The target is the FeoA domain protein from Chloracidobacterium.

Target sequence: MKRWLAALRPSSATSATPQTLADVPAGERVRVRRLLDMDGAETLRERGLCETSEVRVIADGDPLVCSVLGVRMTLNRHTAQGILVERLP

Starting nanobody, numbered sequentially along the chain: QVQLQESGGGLVQPGGSLRLSCSASGSFRFILLGGWYRQALGKQRELVANIGSGGSTNYIDSVKGRFTISRDNAKNMVYLQMNSLKPEDTAVYFCNAVVLRPDSDWDYEKYWGQGTQVTVSS

Co-folded model of the target and the binder:
């Protein structure tokens, strides 16, 4: 039986492709990573769109419709462009 | 340091067209969100159009159907094609870019250009 030492990978590396919520196709799940400095960011956090939140895009038109913890909300496209997200598998 | 350089402004007759260009240079990964804002004399600066890294666009109502925002990611360029120009489009147009910092997926910075004058007058 062979014994192997696993090489440590650098912990700082990431393969995430950052994008705005407005760029996410309908049906996809994402995680909120940043709310860009914009009017109404605190209101979005109070509605459940805060950093680390998992979001599913329901309709990717104008307005964008998404689901956060099973609750639907609508966002205009300008607002969705202020939400930086990471795609989920 | 990132610099934004606008070009393409000028004087044009009503109904005419102009194409604004914004070139981003310096130390950054890419433009996350590119945009054009305008400020008419005596008015507050207002959004005109934004474009996201995946090509999503947003326009204010007064320019829909007349203006087209686009981007060239390889050249770090953002463009505003302005057709059917009206006197009320007269303003200084500013490029804005939200860019990702080097070596980061999630840290961003915002930059503004110096502005380019667009004048629509007979």
């Amino acid at each position: 039986m062979k014994r192997w030492l696993a090489a440590l990978r650098p912990s700082s590396a990431t393969s995430a492709t950052p994008q705005t919520l407005a760029d996410v196709p309908a049906g996809e799940r994402v995680r909120v990573r940043r709310l860009l400095d914009m009017d109404g960011a605190e209101t979005l956090r109070e509605r459940g769109l805060c950093e680390t939140s998992e979001v599913r895009v329901i309709a990717d038109g104008d307005p964008l419709v998404c689901s956060v913890l099973g609750v639907r909300m609508t966002l205009n496209r300008h607002t969705a462009q202020g939400i930086l997200v990471e795609r989920l598998p | 340091q990132v610099q934004l350089q606008e070009s393409g402004g000028g004087l044009v007759q009503p109904g005419g067209s102009l194409r604004l260009s914004c070139s981003a240079s310096g130390s950054f990964r890419f433009i996350l969100l590119g945009g054009w804002y305008r400020q008419a004399l005596g008015k507050q600066r207002e959004l005109v159009a934004n474009i996201g890294s995946g090509g999503s666009t947003n326009y204010i109502d007064s320019v829909k159907g007349r203006f087209t925002i686009s981007r060239d990611n390889a050249k770090n360029m953002v463009y505003l094609q302005m057709n059917s120009l009206k006197p009320e489009d007269t303003a200084v147009y500013f490029c804005n870019a939200v860019v990702l910092r080097p070596d980061s997926d999630w840290d961003y910075e915002k930059y503004w250009g110096q502005g380019t004058q667009v004048t629509v007058s007979s």

All structures here are computed rather than measured, as is every verdict on whether a change helps or hurts binding.

## Variant 1: S56L + N58I

The modelled interface deteriorates sharply. In the starting design, CDR2 residue Ser56 sits against the target's helical Ala22 and Asp23 and hydrogen-bonds to Asp23, while the binder's Asn58 rests on the target's His78. The variant cannot be docked with confidence. Branched hydrocarbon side chains plausibly suit this polar patch poorly, and the starting design remains the incumbent.

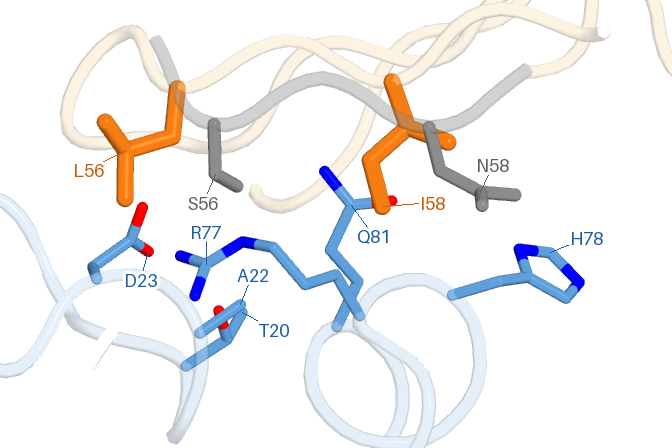
S56L + N58I near the target's Asp23, His78 and Gln81, with old side chains in gray, new ones in orange and target residues in blue. Here and below, any dashes link polar atoms that lie close in one sampled model; only those that persist from model to model count as bonds in the text.

## Variant 2: S56N + D105S

This pair is predicted to destabilize the complex. Asn56 finds hydrogen bonds to the target's Ala22 backbone and Arg77, but serine's side-chain bond to Asp23 disappears, as does a backbone bond from the binder's Gly55. CDR3 position 105 only grazes the target's Pro18 either way. The contacts point toward position 56, although removing a charge at 105 could also matter.

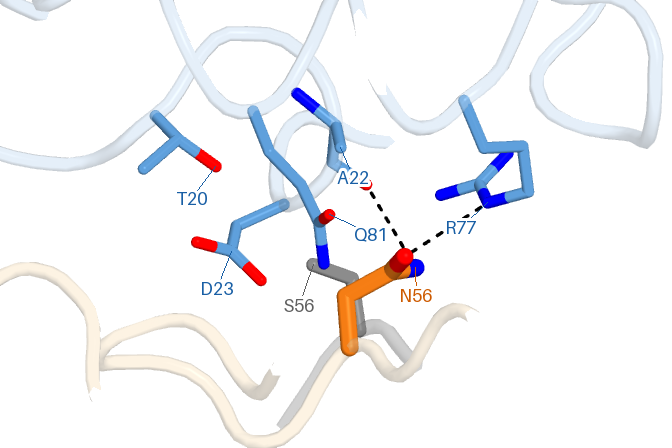
S56N beside the target's Ala22, Asp23 and Arg77.

## Variant 3: G52S + G54Y + N58S

Predicted affinity rises. Where Gly52 made little contact, serine meets the target's Thr20 and hydrogen-bonds to Asp23. Tyr54 gives up glycine's backbone bond to Asp23, but lies along the target's Thr17, Gln19 and Asp23 and bonds to the Thr17 backbone. Ser58 trades contact with the target's His78 for Arg77 and a hydrogen bond to Gln81.

The binder's Gly55 and the Ser56 side chain let go of Asp23, with Ser56 gaining Arg77. Broader polar contact across CDR2 probably outweighs the losses, and all three replacements enter the incumbent.

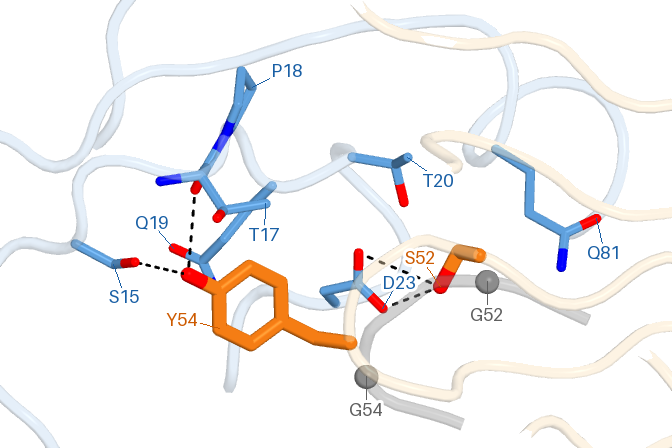
G54Y and G52S with the target's Thr17, Gln19, Thr20 and Asp23.

## Variant 4: S53Q + S56Y

The variant underperforms in silico. The incumbent's Ser53 hydrogen-bonds to the target's Asp23 and Pro18 backbone, whereas the longer glutamine merely brushes Pro18. Tyr56 leans on the target's Ala22 and Arg77 without serine's bonds to them, and the binder's Tyr54 loses its bond to Thr17. Short hydroxyl side chains seem to fit this network better, so both serines stay.

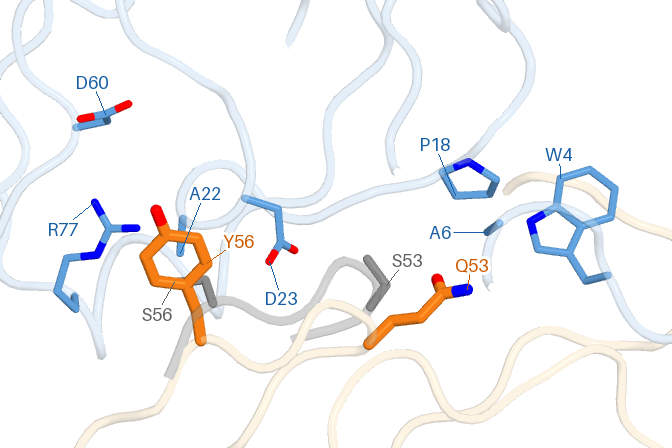
S56Y and S53Q among the target's Pro18, Ala22, Asp23 and Arg77.

## Variant 5: L33Y + Y54R + Y108F

These replacements are computed to be strongly unfavorable, and no reliable binding arrangement emerges. In the incumbent, CDR1 residue Leu33 touches the target's Gln81, Tyr54 follows the loop around Thr17, and CDR3 residue Tyr108 lies on the target's Leu36. With all three CDRs altered at once, the damage cannot be assigned to any one replacement.

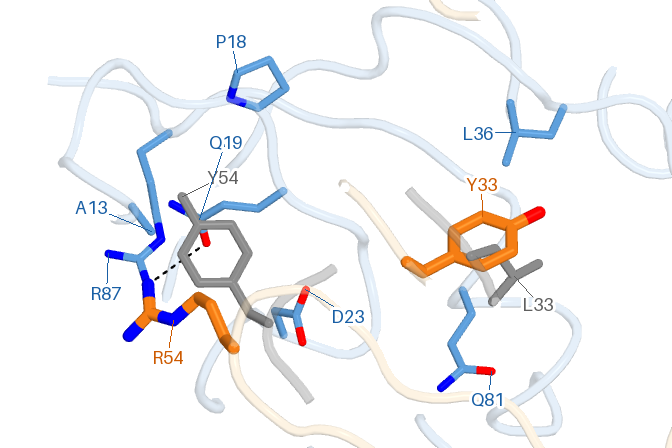
Y54R and L33Y with the target's Gln19, Asp23, Leu36 and Gln81.

## Variant 6: S56Y + D105L

Predicted affinity falls steeply. Tyr56 contacts the target's Ala22, Asp23 and Arg77, but of serine's hydrogen bonds it retains only the backbone link to Gln81. Leu105, like the aspartate before it, scarcely reaches the target's Pro18. Lost polar bonds are a reasonable suspect, though the binder also gains contacts elsewhere, and the changes do not fully explain so large a drop.

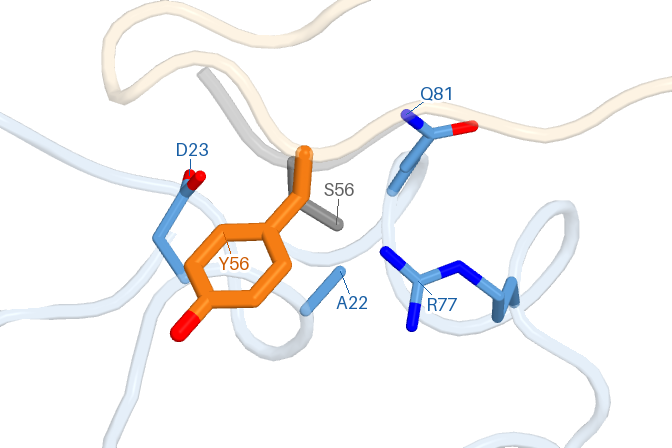
S56Y next to the target's Ala22, Asp23, Arg77 and Gln81.

## Variant 7: S56N + K110Y

Here the modelled interface deteriorates badly, leaving the nanobody's placement uncertain. Besides disturbing Ser56, the pair removes CDR3 residue Lys110, which lies against the target's Asp37. Asparagine at 56 still allowed a defined complex in variant 2, so losing a positive charge beside that aspartate may add to the cost, although the surrounding design also differs.

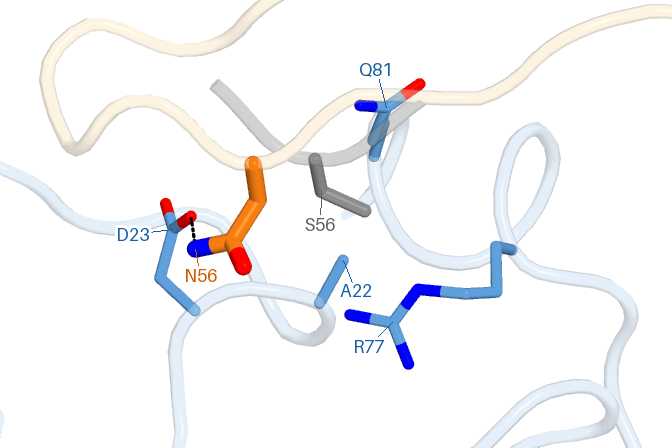
S56N with the target's Ala22, Asp23, Arg77 and Gln81.

## Variant 8: L33Y + S56W

The combination is predicted to destabilize the complex severely. In the incumbent, both Leu33 and Ser56 contact the target's Gln81. The variant yields no trustworthy structure, but large aromatic rings converging on the same helix could well crowd it. Neither replacement is kept.

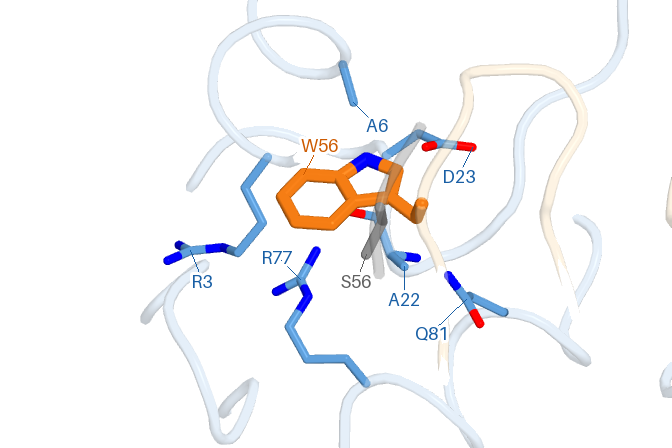
S56W near the target's Ala22, Asp23, Arg77 and Gln81.

## Variant 9: N50Q + W106I

This variant outperforms the incumbent in silico. In CDR2, Gln50 keeps asparagine's backbone bond to the target's Gln81 and turns its side-chain bond from His78 to Gln81. In CDR3, Trp106 had spread over the target's Pro18, Arg33, Arg34 and Leu84 through Glu86, while isoleucine touches only the two arginines.

Meanwhile, the binder's Asp105 gains a salt bridge to Arg33, and its Leu33 takes over from Val98 against the target's Leu36. A smaller residue at 106 may let its neighbors settle better, but the credit belongs to the pair, and both are carried forward.

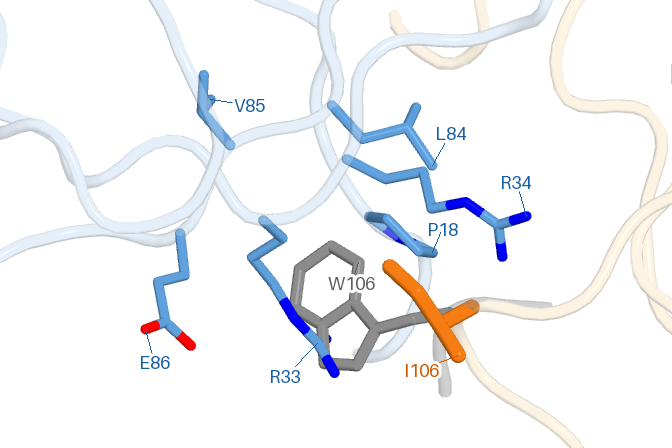
W106I with the target's Pro18, Arg33, Arg34, Leu84, Val85 and Glu86.

## Variant 10: F30V + S52V + Y108K

A large fall in predicted affinity follows, with no dependable docking. The incumbent's Phe30, in CDR1, touches the target's Ala13 and Thr17. Valine at 52 cannot supply serine's hydrogen bond to the target's Asp23. Lysine at 108 removes a ring that covers the target's Arg34 and Leu36, and may bring like charges together at Arg34. Any of these could contribute.

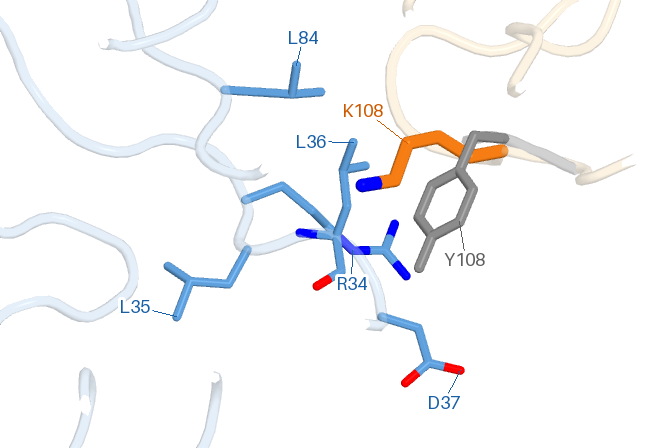
Y108K, laid onto the incumbent's pose, near the target's Arg34, Leu36 and Asp37.

## Variant 11: L33F + S52N + Y54S

The set is computed to be highly unfavorable, and its binding geometry is unresolved. The incumbent's Leu33 fits between the target's Leu36 and Gln81, and its Ser52 between Thr20 and Asp23. Both grow here, while Tyr54 shrinks to a residue probably too short to span the target's Thr17 through Gln19. Crowding and lost contact are both plausible.

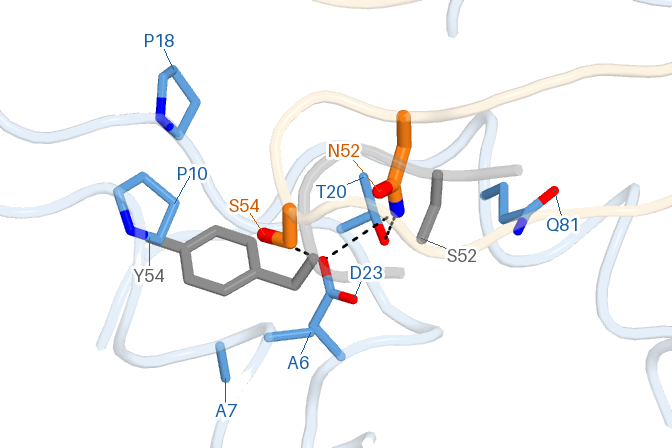
Y54S and S52N with the target's Pro18, Thr20 and Asp23.

## Variant 12: I51P + S52R + Y108E

In silico, the variant underperforms by a wide margin and has no credible bound structure. The binder's Ile51 hardly contacts the target, but proline could distort the strand leading into CDR2. Arginine at 52 might complement the target's Asp23 in charge, yet is far bulkier than serine. Glutamate at 108 sacrifices the aromatic ring and may place an acid near the target's Asp37.

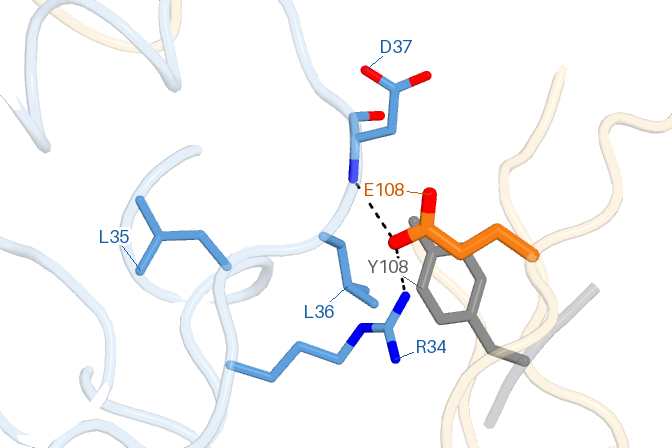
Y108E beside the target's Arg34, Leu36 and Asp37.

## Variant 13: Y54K + Y108S

The modelled interface deteriorates greatly, and no clear docking remains. Each of the binder's tyrosines combined surface contact with a hydrogen bond to the target's backbone, Tyr54 at Thr17 and Tyr108 at Asp37. Serine is likely too short to do that job at 108, but its effect cannot be separated from the lysine's. The incumbent stands.

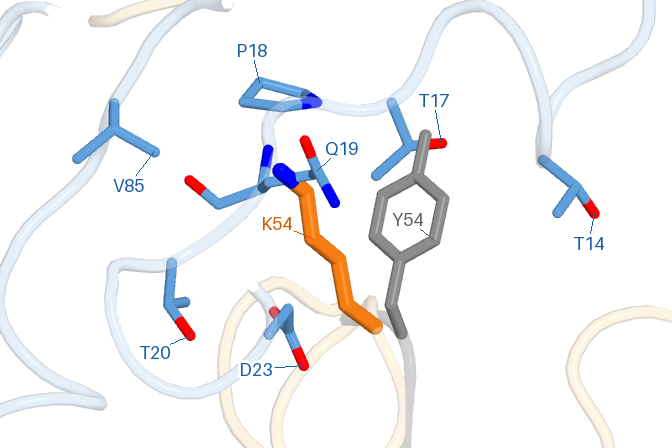
Y54K, laid onto the incumbent's pose, near the target's Thr17, Pro18, Gln19 and Asp23.

## Variant 14: F30G + Y54R

Together these are predicted to stabilize the complex. Gly30 gives up most of phenylalanine's contact with the target's Ala13 and Thr17. Arg54 preserves the hydrogen bond to the Thr17 backbone and stays against Gln19 and Asp23, where its positive charge may help, although no salt bridge is modelled.

Elsewhere, the binder's Gln50 gains a bond to His78, its Leu32 reaches Leu36, and its Ser53 meets Thr17. Both replacements join the incumbent. Arg54 also appeared in variant 5, which suggests that the trouble there came from its companions or its context.

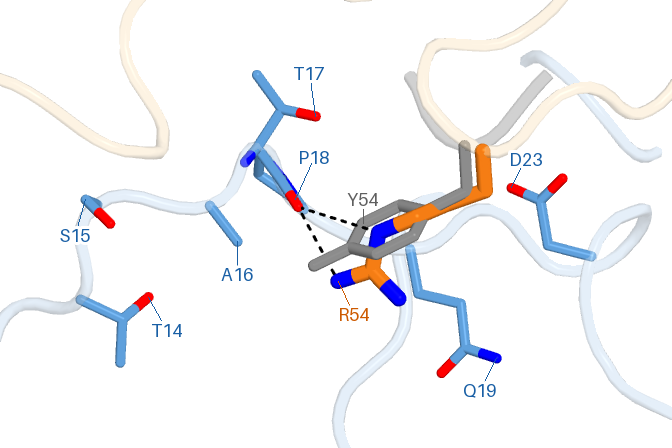
Y54R with the target's Thr17, Pro18, Gln19 and Asp23.

## Variant 15: G30F + I106W

Restoring both original aromatics is computed to be unfavorable. Phe30 covers the target's Thr17 and Pro18, and Trp106 extends to Pro18, Leu84 and Glu86. However, the binder's Leu32 leaves the target's Leu36, and Ser56 loses its close fit and backbone bond to Asp23. The rings may gain their own contacts by shifting the rest of the nanobody, so Gly30 and Ile106 stay.

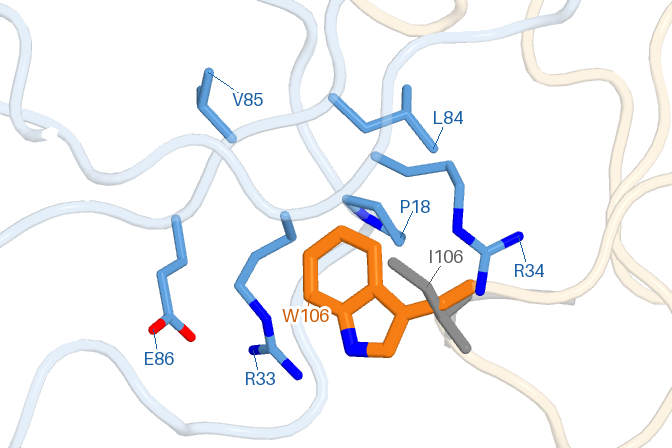
I106W among the target's Pro18, Arg33, Arg34, Leu84 and Glu86.

## Variant 16: S56L + S58E

Predicted affinity falls dramatically, and the complex can no longer be modelled reliably. The incumbent's Ser56 hydrogen-bonds to the target's Asp23 and Gln81, while its Ser58 bonds to Gln81 and nestles against Arg77 and His78. Leucine has no polar side-chain group to offer, and any attraction between glutamate and Arg77 is apparently not enough to rescue the pair.

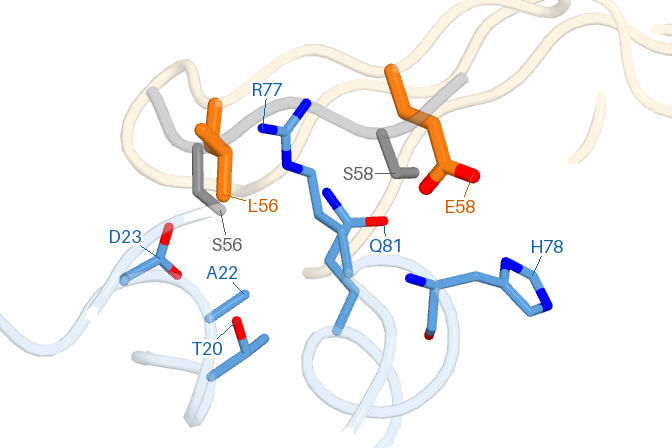
S56L + S58E with the target's Asp23, Arg77, His78 and Gln81.

## What this target wants

The best design is variant 14, which carries F30G + N50Q + G52S + G54R + N58S + W106I relative to the start. It far outperforms the starting nanobody in silico, with a confidently predicted interface.

Final sequence: QVQLQESGGGLVQPGGSLRLSCSASGSFRGILLGGWYRQALGKQRELVAQISSRGSTSYIDSVKGRFTISRDNAKNMVYLQMNSLKPEDTAVYFCNAVVLRPDSDIDYEKYWGQGTQVTVSS

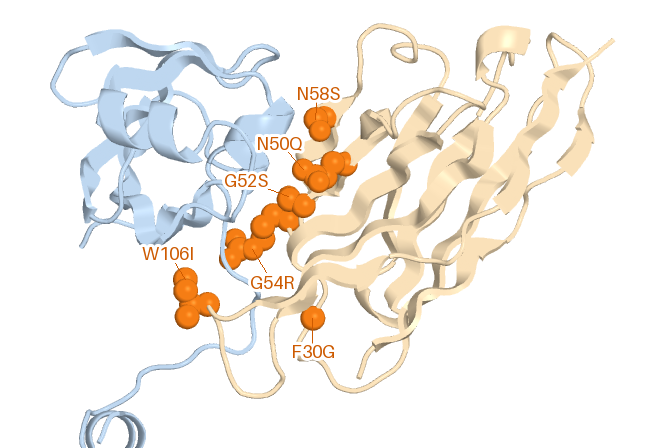
The whole final complex, with the target in pale blue, the binder in pale orange and side chains that differ from the start as orange spheres.

The predictions favor a compact, polar CDR2 against the target's helices. The binder's Ser52 and Ser56 hydrogen-bond to Asp23, and its Gln50, Ser56 and Ser58 to Gln81. Along the target's Thr17 loop, they favor serine at 53 and a long side chain at 54, arginine or tyrosine, that can bond to the backbone.

In CDR1, the favored design keeps Leu32 and Leu33 against the target's Leu36. In CDR3, it pairs Asp105 and Asp107 with the target's Arg33 and Arg34, sets Ile106 against both arginines, and uses Tyr108 and Lys110 to bond to the Asp37 backbone.

Because replacements always came in groups, the warnings are patterns rather than isolated effects. The predictions disfavor every variant that replaces Ser56 or Tyr108, puts an aromatic at 33, or goes beyond serine in size at 52. They also prefer Gly30 with Ile106 to the original aromatic pair, so avoid adding bulk for contact area at the expense of the hydrogen bonds around the target's Asp23 and Gln81.